# Side-chain requirements of a minibinder against 11050_t:CDS:1

The starting design is a 64-residue minibinder that lays a helix and a β-strand against 11050_t:CDS:1, a Mucoromycota protein of which the sequence shown may be a single domain. All structures and binding outcomes described here are computed, and none rests on a measurement.

Target sequence: MEGLKAVTVTDRDGVILIKSVSNDVSQRVLEPALSTTFAVISDQASKLGLKKNKSIVSLFGIFQIVQFNHTPLITTLVADSDSNTGVLLDLGDELKEITDIISSALSDRQVI

Starting binder sequence: SKKTYYITLKIKLKEGMTYLDILSRALDKAKELLDQGAEGNITYPDEDPENSVTVIFISESDDN

Predicted complex (target, then binder):
Amino acid sequence: MEGLKAVTVTDRDGVILIKSVSNDVSQRVLEPALSTTFAVISDQASKLGLKKNKSIVSLFGIFQIVQFNHTPLITTLVADSDSNTGVLLDLGDELKEITDIISSALSDRQVI
Amino acid sequence: SKKTYYITLKIKLKEGMTYLDILSRALDKAKELLDQGAEGNITYPDEDPENSVTVIFISESDDN
Repeated sequence: MEGLKAVTVTDRDGVILIKSVSNDVSQRVLEPALSTTFAVISDQASKLGLKKNKSIVSLFGIFQIVQFNHTPLITTLVADSDSNTGVLLDLGDELKEITDIISSALSDRQVI
Repeated sequence: SKKTYYITLKIKLKEGMTYLDILSRALDKAKELLDQGAEGNITYPDEDPENSVTVIFISESDDN
């Protein structure tokens, strides 16, 4: 997708499981705070009556961050501000199939 | 089936705000709107679009 600069999948502590980061984006997109902030705010939103929070979009002046509650994982997309947010949301839904597989694999490491 | 809900807020940026500060303020505004009885897809207008961040909370209900 044009305008997409970074994709990460992390746990709730921001430990990176998957990353795809273009050369022209700040390394700060890899900082754990991006995911730990989402984890805290998404949980609080759900507890405060905002229904089950699935995603948070943040539109800044020159970039946007789209994050997804893929419990127990967090998927983060960073893109140019003029990128189509709806397409980014669709991409996150497509990525959920992958994060579900990863989550299941981590769970299945437990012995009976 | 599931219903999708959107709450859109604009948060005025101030020097030194972190991502956590921005999202926390957005959550506070969203809670305020819900306490006032707002339902469905909500947009909270802001007077200063050039120095703001738009935050959208996207949520689902398991209700039909």

The binder's third strand pairs with the target strand running from K52 to L59, through backbone hydrogen bonds from binder T54, I56, I58 and E60. Binder E60 also forms a salt bridge with target K54, and binder F57 rests against target I41, A45 and I56.

The binder's first helix covers the adjacent, largely nonpolar surface. At one end, binder Y19 nestles among target L34, T37, F60, I65 and Q67, hydrogen bonding to Q67. Binder L20, L23 and L27 follow the target helix from T37 onward, while binder A30, K31 and L34, together with Y5 and I7 from the first strand, meet the target loop containing L48, L50 and K51.

Each mutant is built on, and compared with, the best design so far, called the template.

## The target loop and the adjoining helix

Predicted binding affinity following S59Q turns out higher. Near the end of the binder's pairing strand, the original serine hydrogen bonds to the backbone of target L50 and touches K51. Glutamine keeps that bond, adds hydrogen bonds to the target's A45 backbone and to N53, and lies against K52 and N53. Nearby, binder S61 gains contact with target K51, while binder I58 loses its backbone bond to N53. The longer side chain probably helps by spanning a space between the target's helix and strand that serine cannot fill. This mutant becomes the template.

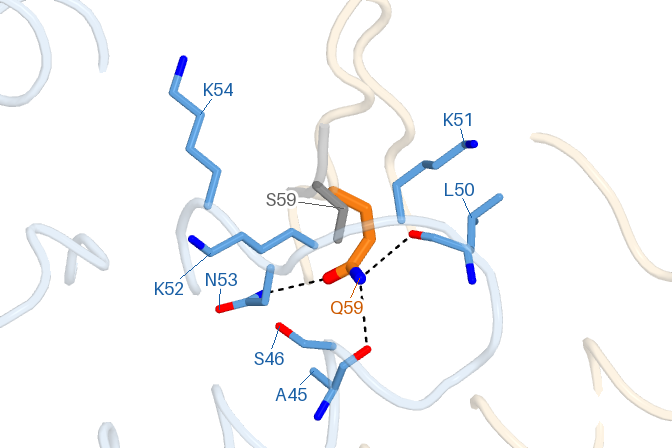
S59Q beside target A45, L50, K51, K52 and N53, with the old side chain in gray, the new one in orange and target residues in blue. The close-ups each come from a single predicted structure, whose polar contacts are dashed; the text goes by what most predictions agree on, which may be fewer bonds.

When L20Y + D28S is introduced, the modelled complex with the target is about as tight as before. Both positions lie on the binder helix. Tyrosine at 20 covers target T37 and I41 just as leucine does, and neither aspartate nor serine at 28 has a lasting contact with the target. The larger ring finds no new partner, and neither mutation is kept.

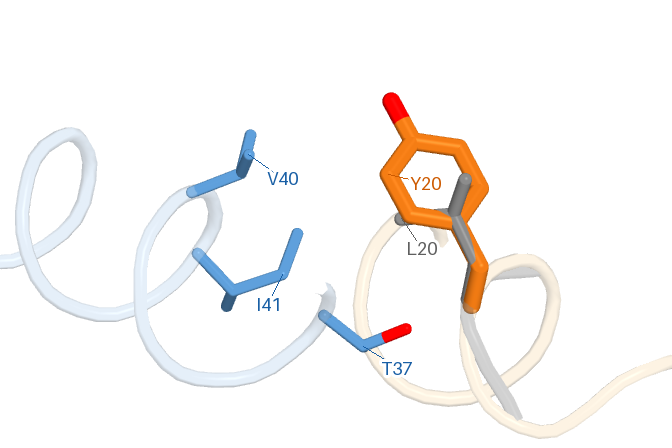
L20Y with target T37, V40 and I41.

K31R appears inconsequential for predicted binding. Lysine and arginine at this binder helix position both lean on target L48. A leucine offers no partner for a charged tip, so the contact presumably depends on the hydrocarbon stem that the two residues share. The template retains lysine.

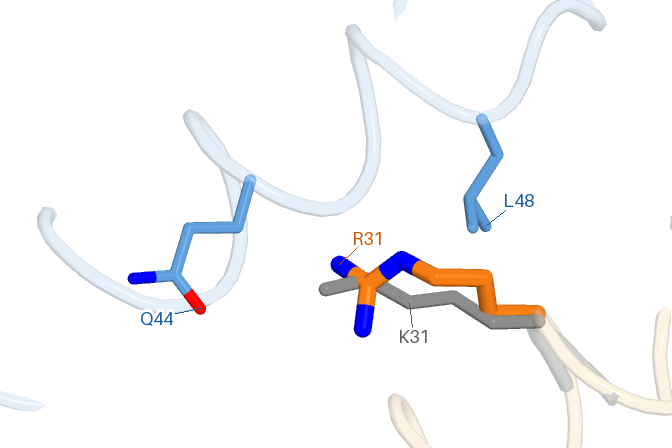
K31R with target Q44 and L48.

For the Y5Q + S52L mutant, the interface with the target is predicted to bind better. On the binder's first strand, Y5 lies against target L50 in the template, whereas Q5 lies against K51. Binder position 52, on the third strand, only grazes target L59 as either serine or leucine. Binder Q59 picks up contact with K51 but gives up its bond to the L50 backbone, and binder I7 also leaves L50. Contact thus shifts along the target loop toward K51, although this comparison alone cannot divide the credit between the mutations. Both enter the template.

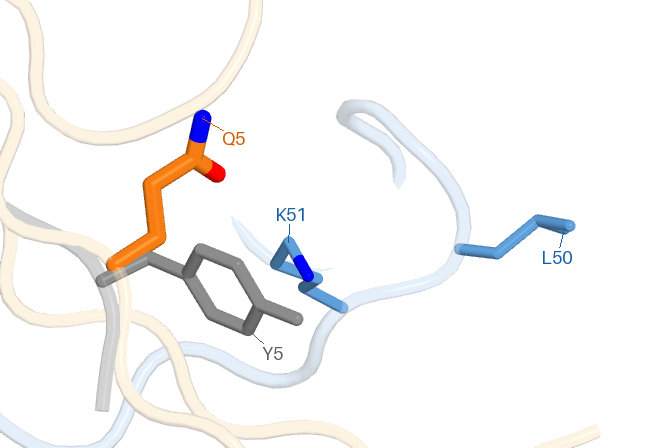
Y5Q with target L50 and K51.

Here L34R, on the binder helix, is examined. Predicted binding to the target is diminished by it. The leucine sits against target L48, but arginine holds no stable contact, and binder S61 loses its contact with target K51 as well. The likely cost is the exchange of a leucine-to-leucine contact for a charged group poorly suited to this nonpolar patch. Leucine stays.

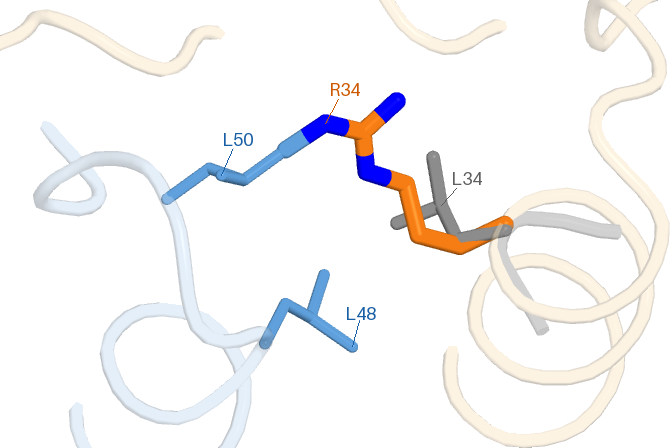
Binder L34R with target L48 and L50.

Computed affinity following Q5Y turns out lower. This mutation restores the original tyrosine while leaving binder L52 in place. The ring touches both target L50 and K51, binder I7 and L34 return to L50, and binder Q59 regains its bond to the L50 backbone while losing contact with K51. The comparison isolates position 5 and shows that glutamine is preferred in this background, even though tyrosine brings more contact with L50. Glutamine may let the loop settle more favorably around K51, but the contacts do not establish why. The template keeps Q5.

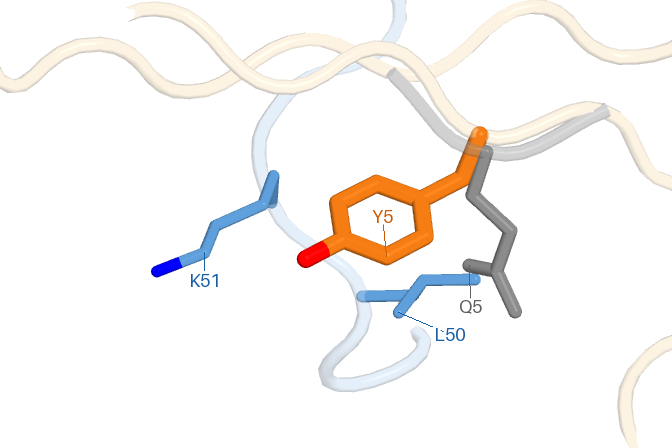
Q5Y with target L50 and K51.

## The helical face and the binder's second strand

When S24T is introduced, the complex is predicted to be essentially no different in strength. Serine at this binder helix position merely brushes target I41, and the extra methyl group of threonine does not turn that into a substantial contact. The mutation is not carried forward.

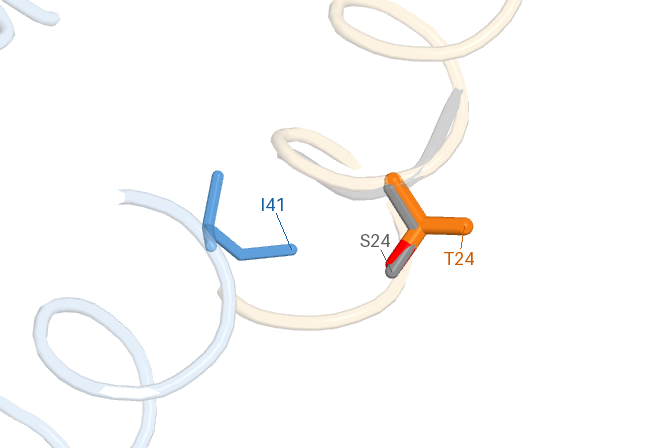
S24T with target I41.

L20Y, now made on its own, appears to have little consequence for predicted binding. Tyrosine again takes over the leucine's contacts with target T37 and I41. In agreement with the earlier double mutant, the site seems to have room for an aromatic ring without rewarding it, and the template keeps leucine.

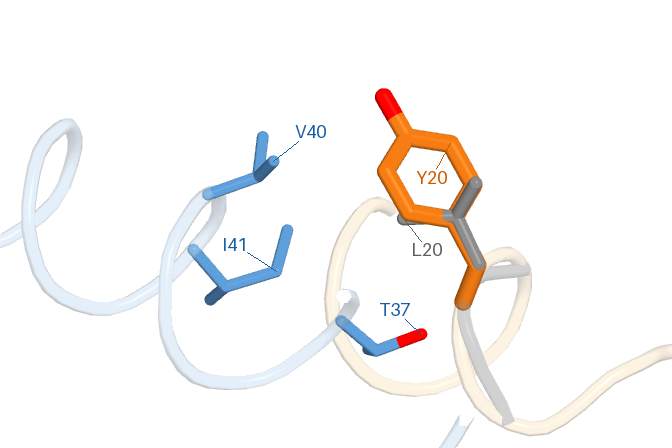
L20Y with target T37, V40 and I41.

For the P45E mutant, the interface is computed to bind better. Position 45 belongs to the binder's second strand, and neither proline nor glutamate there makes a persistent contact with the target, so the contacts do not explain the gain. One possibility is an effect on the binder's own fold: proline lacks a backbone amide hydrogen and often fits poorly in a β-strand, whereas glutamate restores that hydrogen and adds a soluble surface group. E45 joins the template.

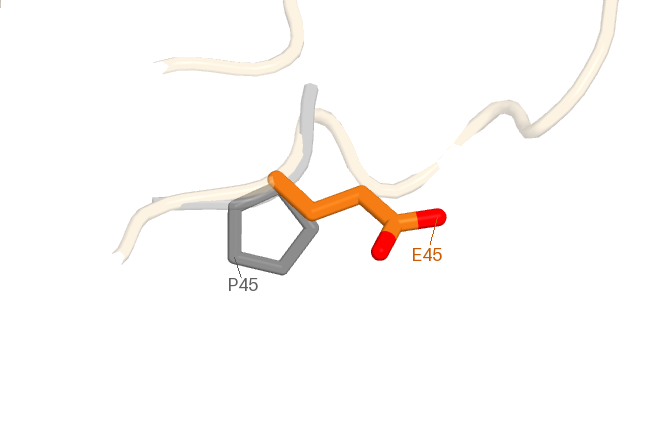
P45E, with no target residue near enough to be drawn.

Here L27M is examined. Modelled binding is largely unaffected by it. In the middle of the binder helix, methionine meets the same target residues as leucine, namely I41, Q44, A45 and L48, and binder L23 gains contact with target T37. Either nonpolar side chain of this size seems able to cover the patch. The template is unchanged.

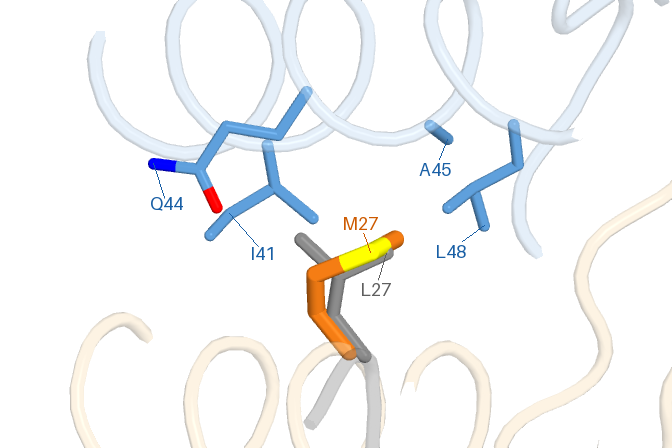
L27M with target I41, Q44, A45 and L48.

## The paired strands and their flanks

Predicted affinity following V55M turns out about the same. Valine on the binder's pairing strand is only in glancing contact with target I56, V57 and S58, while the longer methionine reaches S58 and F60. The added contact brings no clear benefit, perhaps because it is offset by the cost of ordering a flexible side chain. Valine is retained.

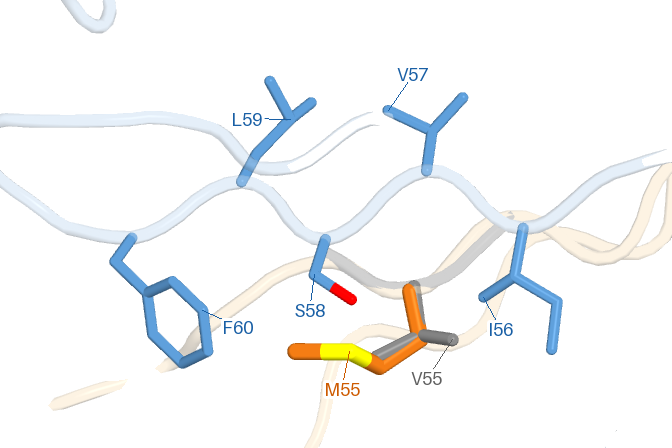
V55M with the target segment from I56 to F60.

When V53A is introduced, the computed complex is about equally tight. Alanine, on the same binder strand, still touches target F60 despite lacking the valine's branches. This contact evidently needs little bulk, but the smaller residue offers no advantage and is not adopted.

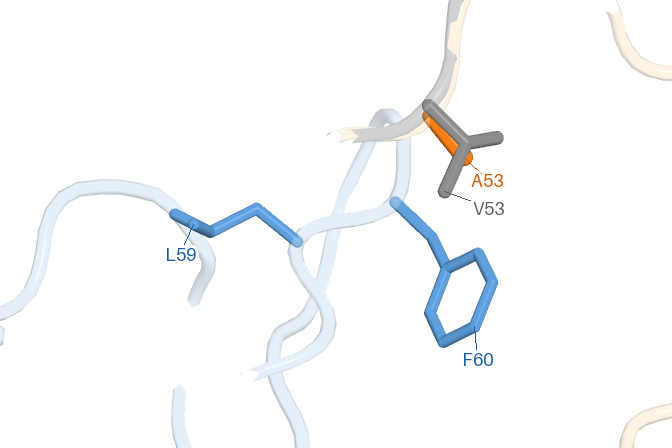
V53A with target L59 and F60.

I58R appears roughly neutral for predicted binding. The binder's isoleucine lies against target S55 and L89. Arginine gives up L89, stays against S55 and hydrogen bonds to it, and forms a salt bridge with target D93. The backbone bonds to target K54 and S55 persist. The new polar interactions plausibly do no more than repay the lost nonpolar contact and the cost of stripping water from charged groups. Isoleucine remains in the template.

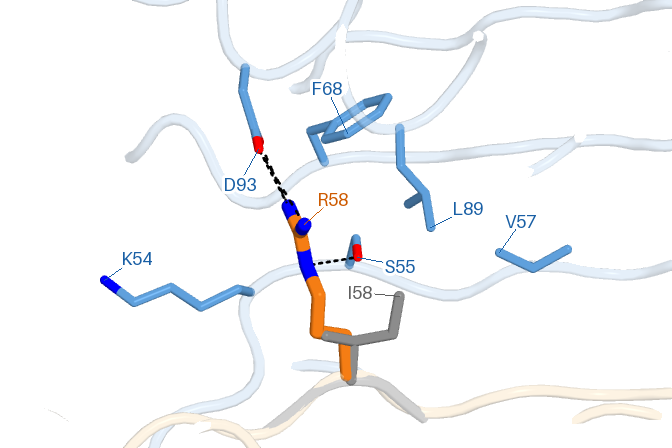
I58R with target K54, S55, V57, F68, L89 and D93.

For the L20R mutant, the interface is expected to bind much as it does in the template. On the binder helix, arginine keeps the contact with target T37 but exchanges I41 for V40. Since leucine, tyrosine and arginine all fare alike, position 20 probably lies at the rim of the interface, where a side chain can rest on the target helix and leave a polar tip in water. The mutation is set aside.

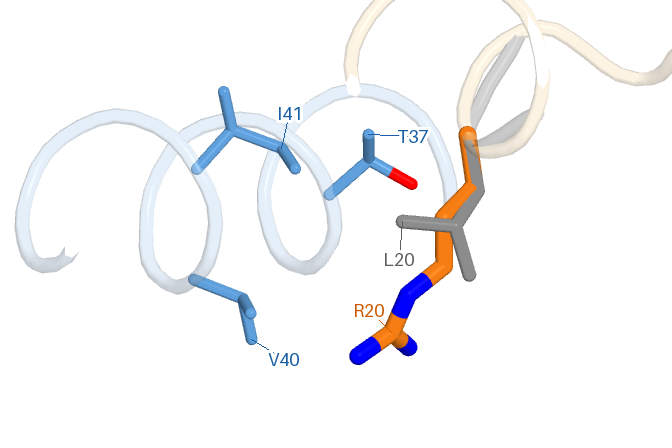
L20R with target T37, V40 and I41.

Here I58V is examined. Predicted binding is scarcely affected by it. The shorter side chain no longer reaches target L89 and instead lies against K54 and S55, whose backbone bonds to the binder remain intact. Binder L23 also gains contact with target T37. Together with the arginine mutant, this suggests that backbone pairing matters more at position 58 than the identity of the side chain. The template keeps I58.

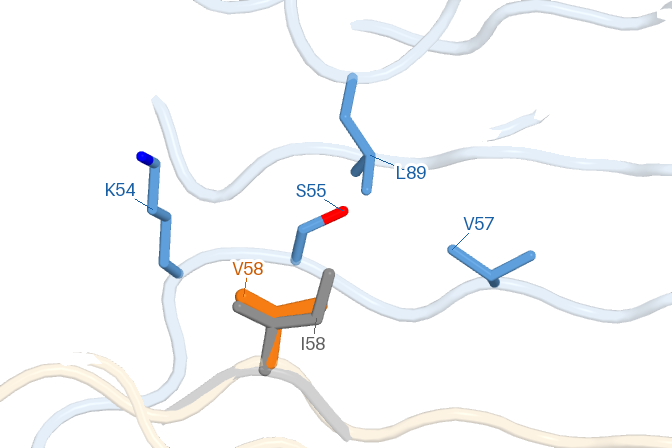
I58V with target K54, S55, V57 and L89.

Modelled affinity following K12P + Q59F turns out lower. Position 12, on the binder's first strand, has no sustained target contact as lysine or proline. Phenylalanine at 59 presses against target A45, L50, K51, K52 and N53, but cannot make the glutamine's hydrogen bonds to the A45 backbone and N53. Gains elsewhere, including binder L34 against target L50 and a backbone bond from binder I58 to N53, do not compensate. The rigid ring may fit poorly, or proline may disturb the binder's strand, and the two effects cannot be separated. Neither mutation is kept.

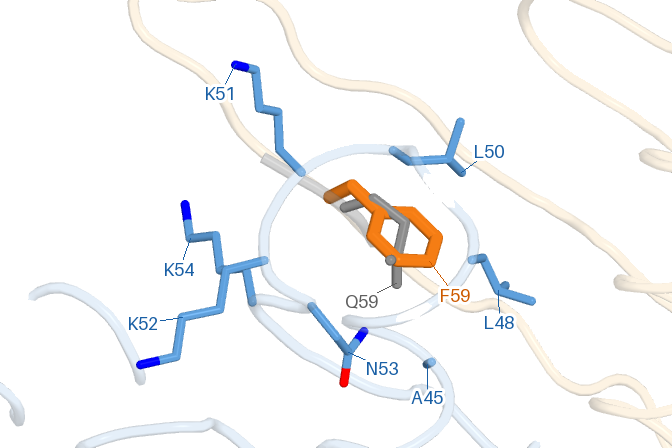
Q59F with target A45, L48 and L50 through K54.

When S24T + V55K is introduced, the predicted complex is far weaker. Binder T24 again just skims target I41, while K55 extends to target S58 and F60. Binder I22 loses its contact with F60, and binder Q5 and Q59 lose theirs with target K51, which touches binder E60 instead. Because S24T alone made little difference in an earlier template, V55K is the likelier cause. Methionine reaches the same target residues without penalty, so the inferred problem is a charge placed in a sheltered, nonpolar setting rather than side-chain length. The template stands.

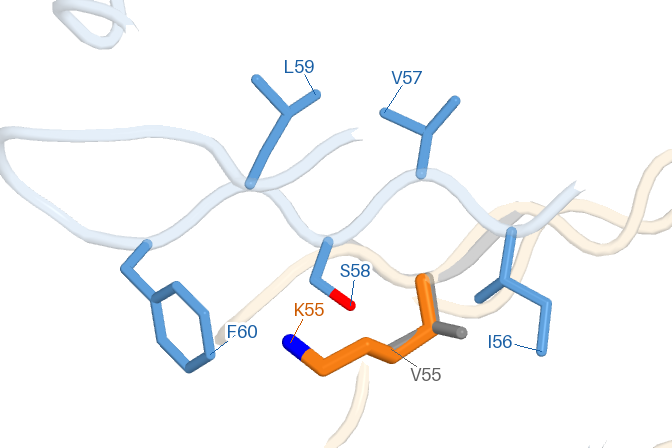
V55K with the target segment from I56 to F60.

Q59M appears to make little difference to computed binding. Methionine forgoes the glutamine's hydrogen bonds yet lies against target A45, K51, K52 and N53. Binder I58 recovers its backbone bond to N53, and binder L23 touches target T37. The glutamine's hydrogen bonds are therefore replaceable. What it shares with methionine, and what serine and phenylalanine lack, is a long, slender, flexible side chain, which is probably what suits the site. Glutamine is retained.

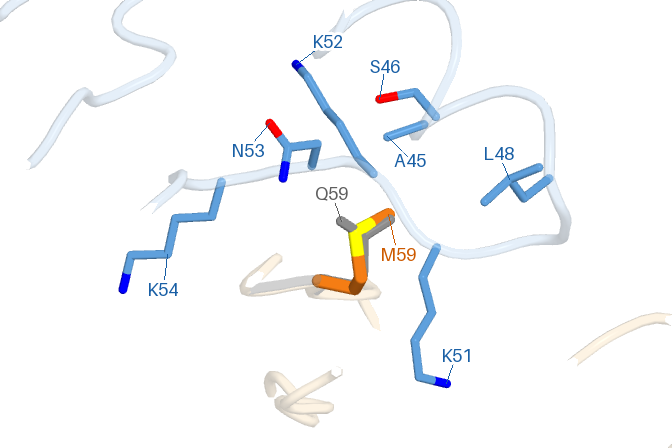
Q59M with target A45, S46, L48 and K51 through K54.

For the I22F mutant, the interface is predicted to bind about as well as before. Isoleucine and phenylalanine at this binder helix position both rest on target F60, and in the mutant binder L13 touches F60 too. An aromatic partner seems to serve this ring no better than an aliphatic one, and the mutation is not adopted.

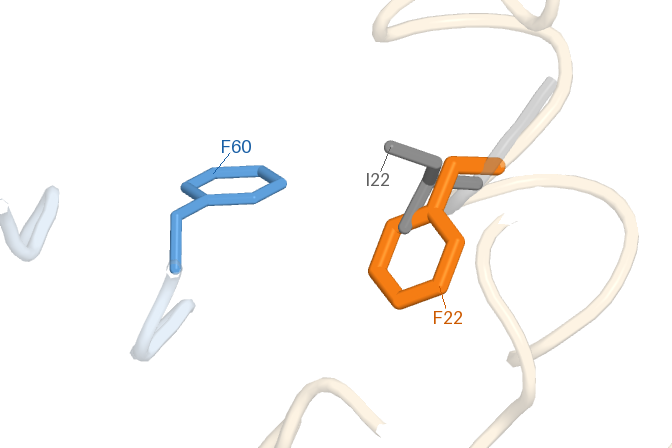
I22F with target F60.

## The interface as a whole

The best design carries Y5Q + P45E + S52L + S59Q. It is predicted to bind far better than the starting design, and its interface is modelled with confidence.

Final binder sequence: SKKTQYITLKIKLKEGMTYLDILSRALDKAKELLDQGAEGNITYEDEDPENLVTVIFIQESDDN

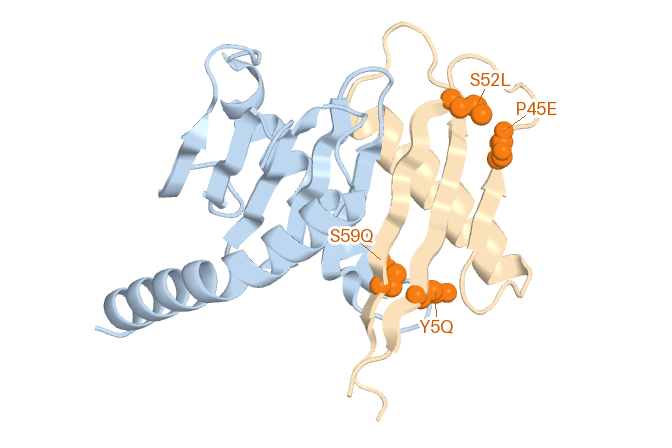
The whole final complex, with the target in pale blue, the binder in pale orange and the side chains that differ from the start as orange spheres.

The predictions favor a binder that pairs its backbone with the target's K52 to L59 strand and covers the neighboring helix with nonpolar side chains. Binder T54, I56, I58 and E60 carry the pairing, while Y19, L23, L27 and F57 supply much of the packing. Of these, only positions 27 and 58 are varied, so the roles of the others rest on the modelled structure alone. Position 27 accepts leucine or methionine, and position 58 accepts isoleucine, valine or arginine.

Around the target loop, the predictions favor a long, flexible glutamine or methionine at binder 59, glutamine over tyrosine at 5, and leucine at 34 against target L48. Near target F60, they favor an uncharged, nonpolar residue at binder 55. Away from the target, glutamate is preferred to proline at binder 45, while the contribution of L52 remains unresolved. Binder positions 20, 22, 24, 31 and 53 tolerate the substitutions tried, with no clear gain.

The changes to avoid, on these predictions, are arginine at binder 34, a return to tyrosine at 5, the combination of proline at 12 with phenylalanine at 59, and, most probably, lysine at 55. Extra contact alone is no reliable guide for this target, which appears to favor side chains whose shape and polarity match each site.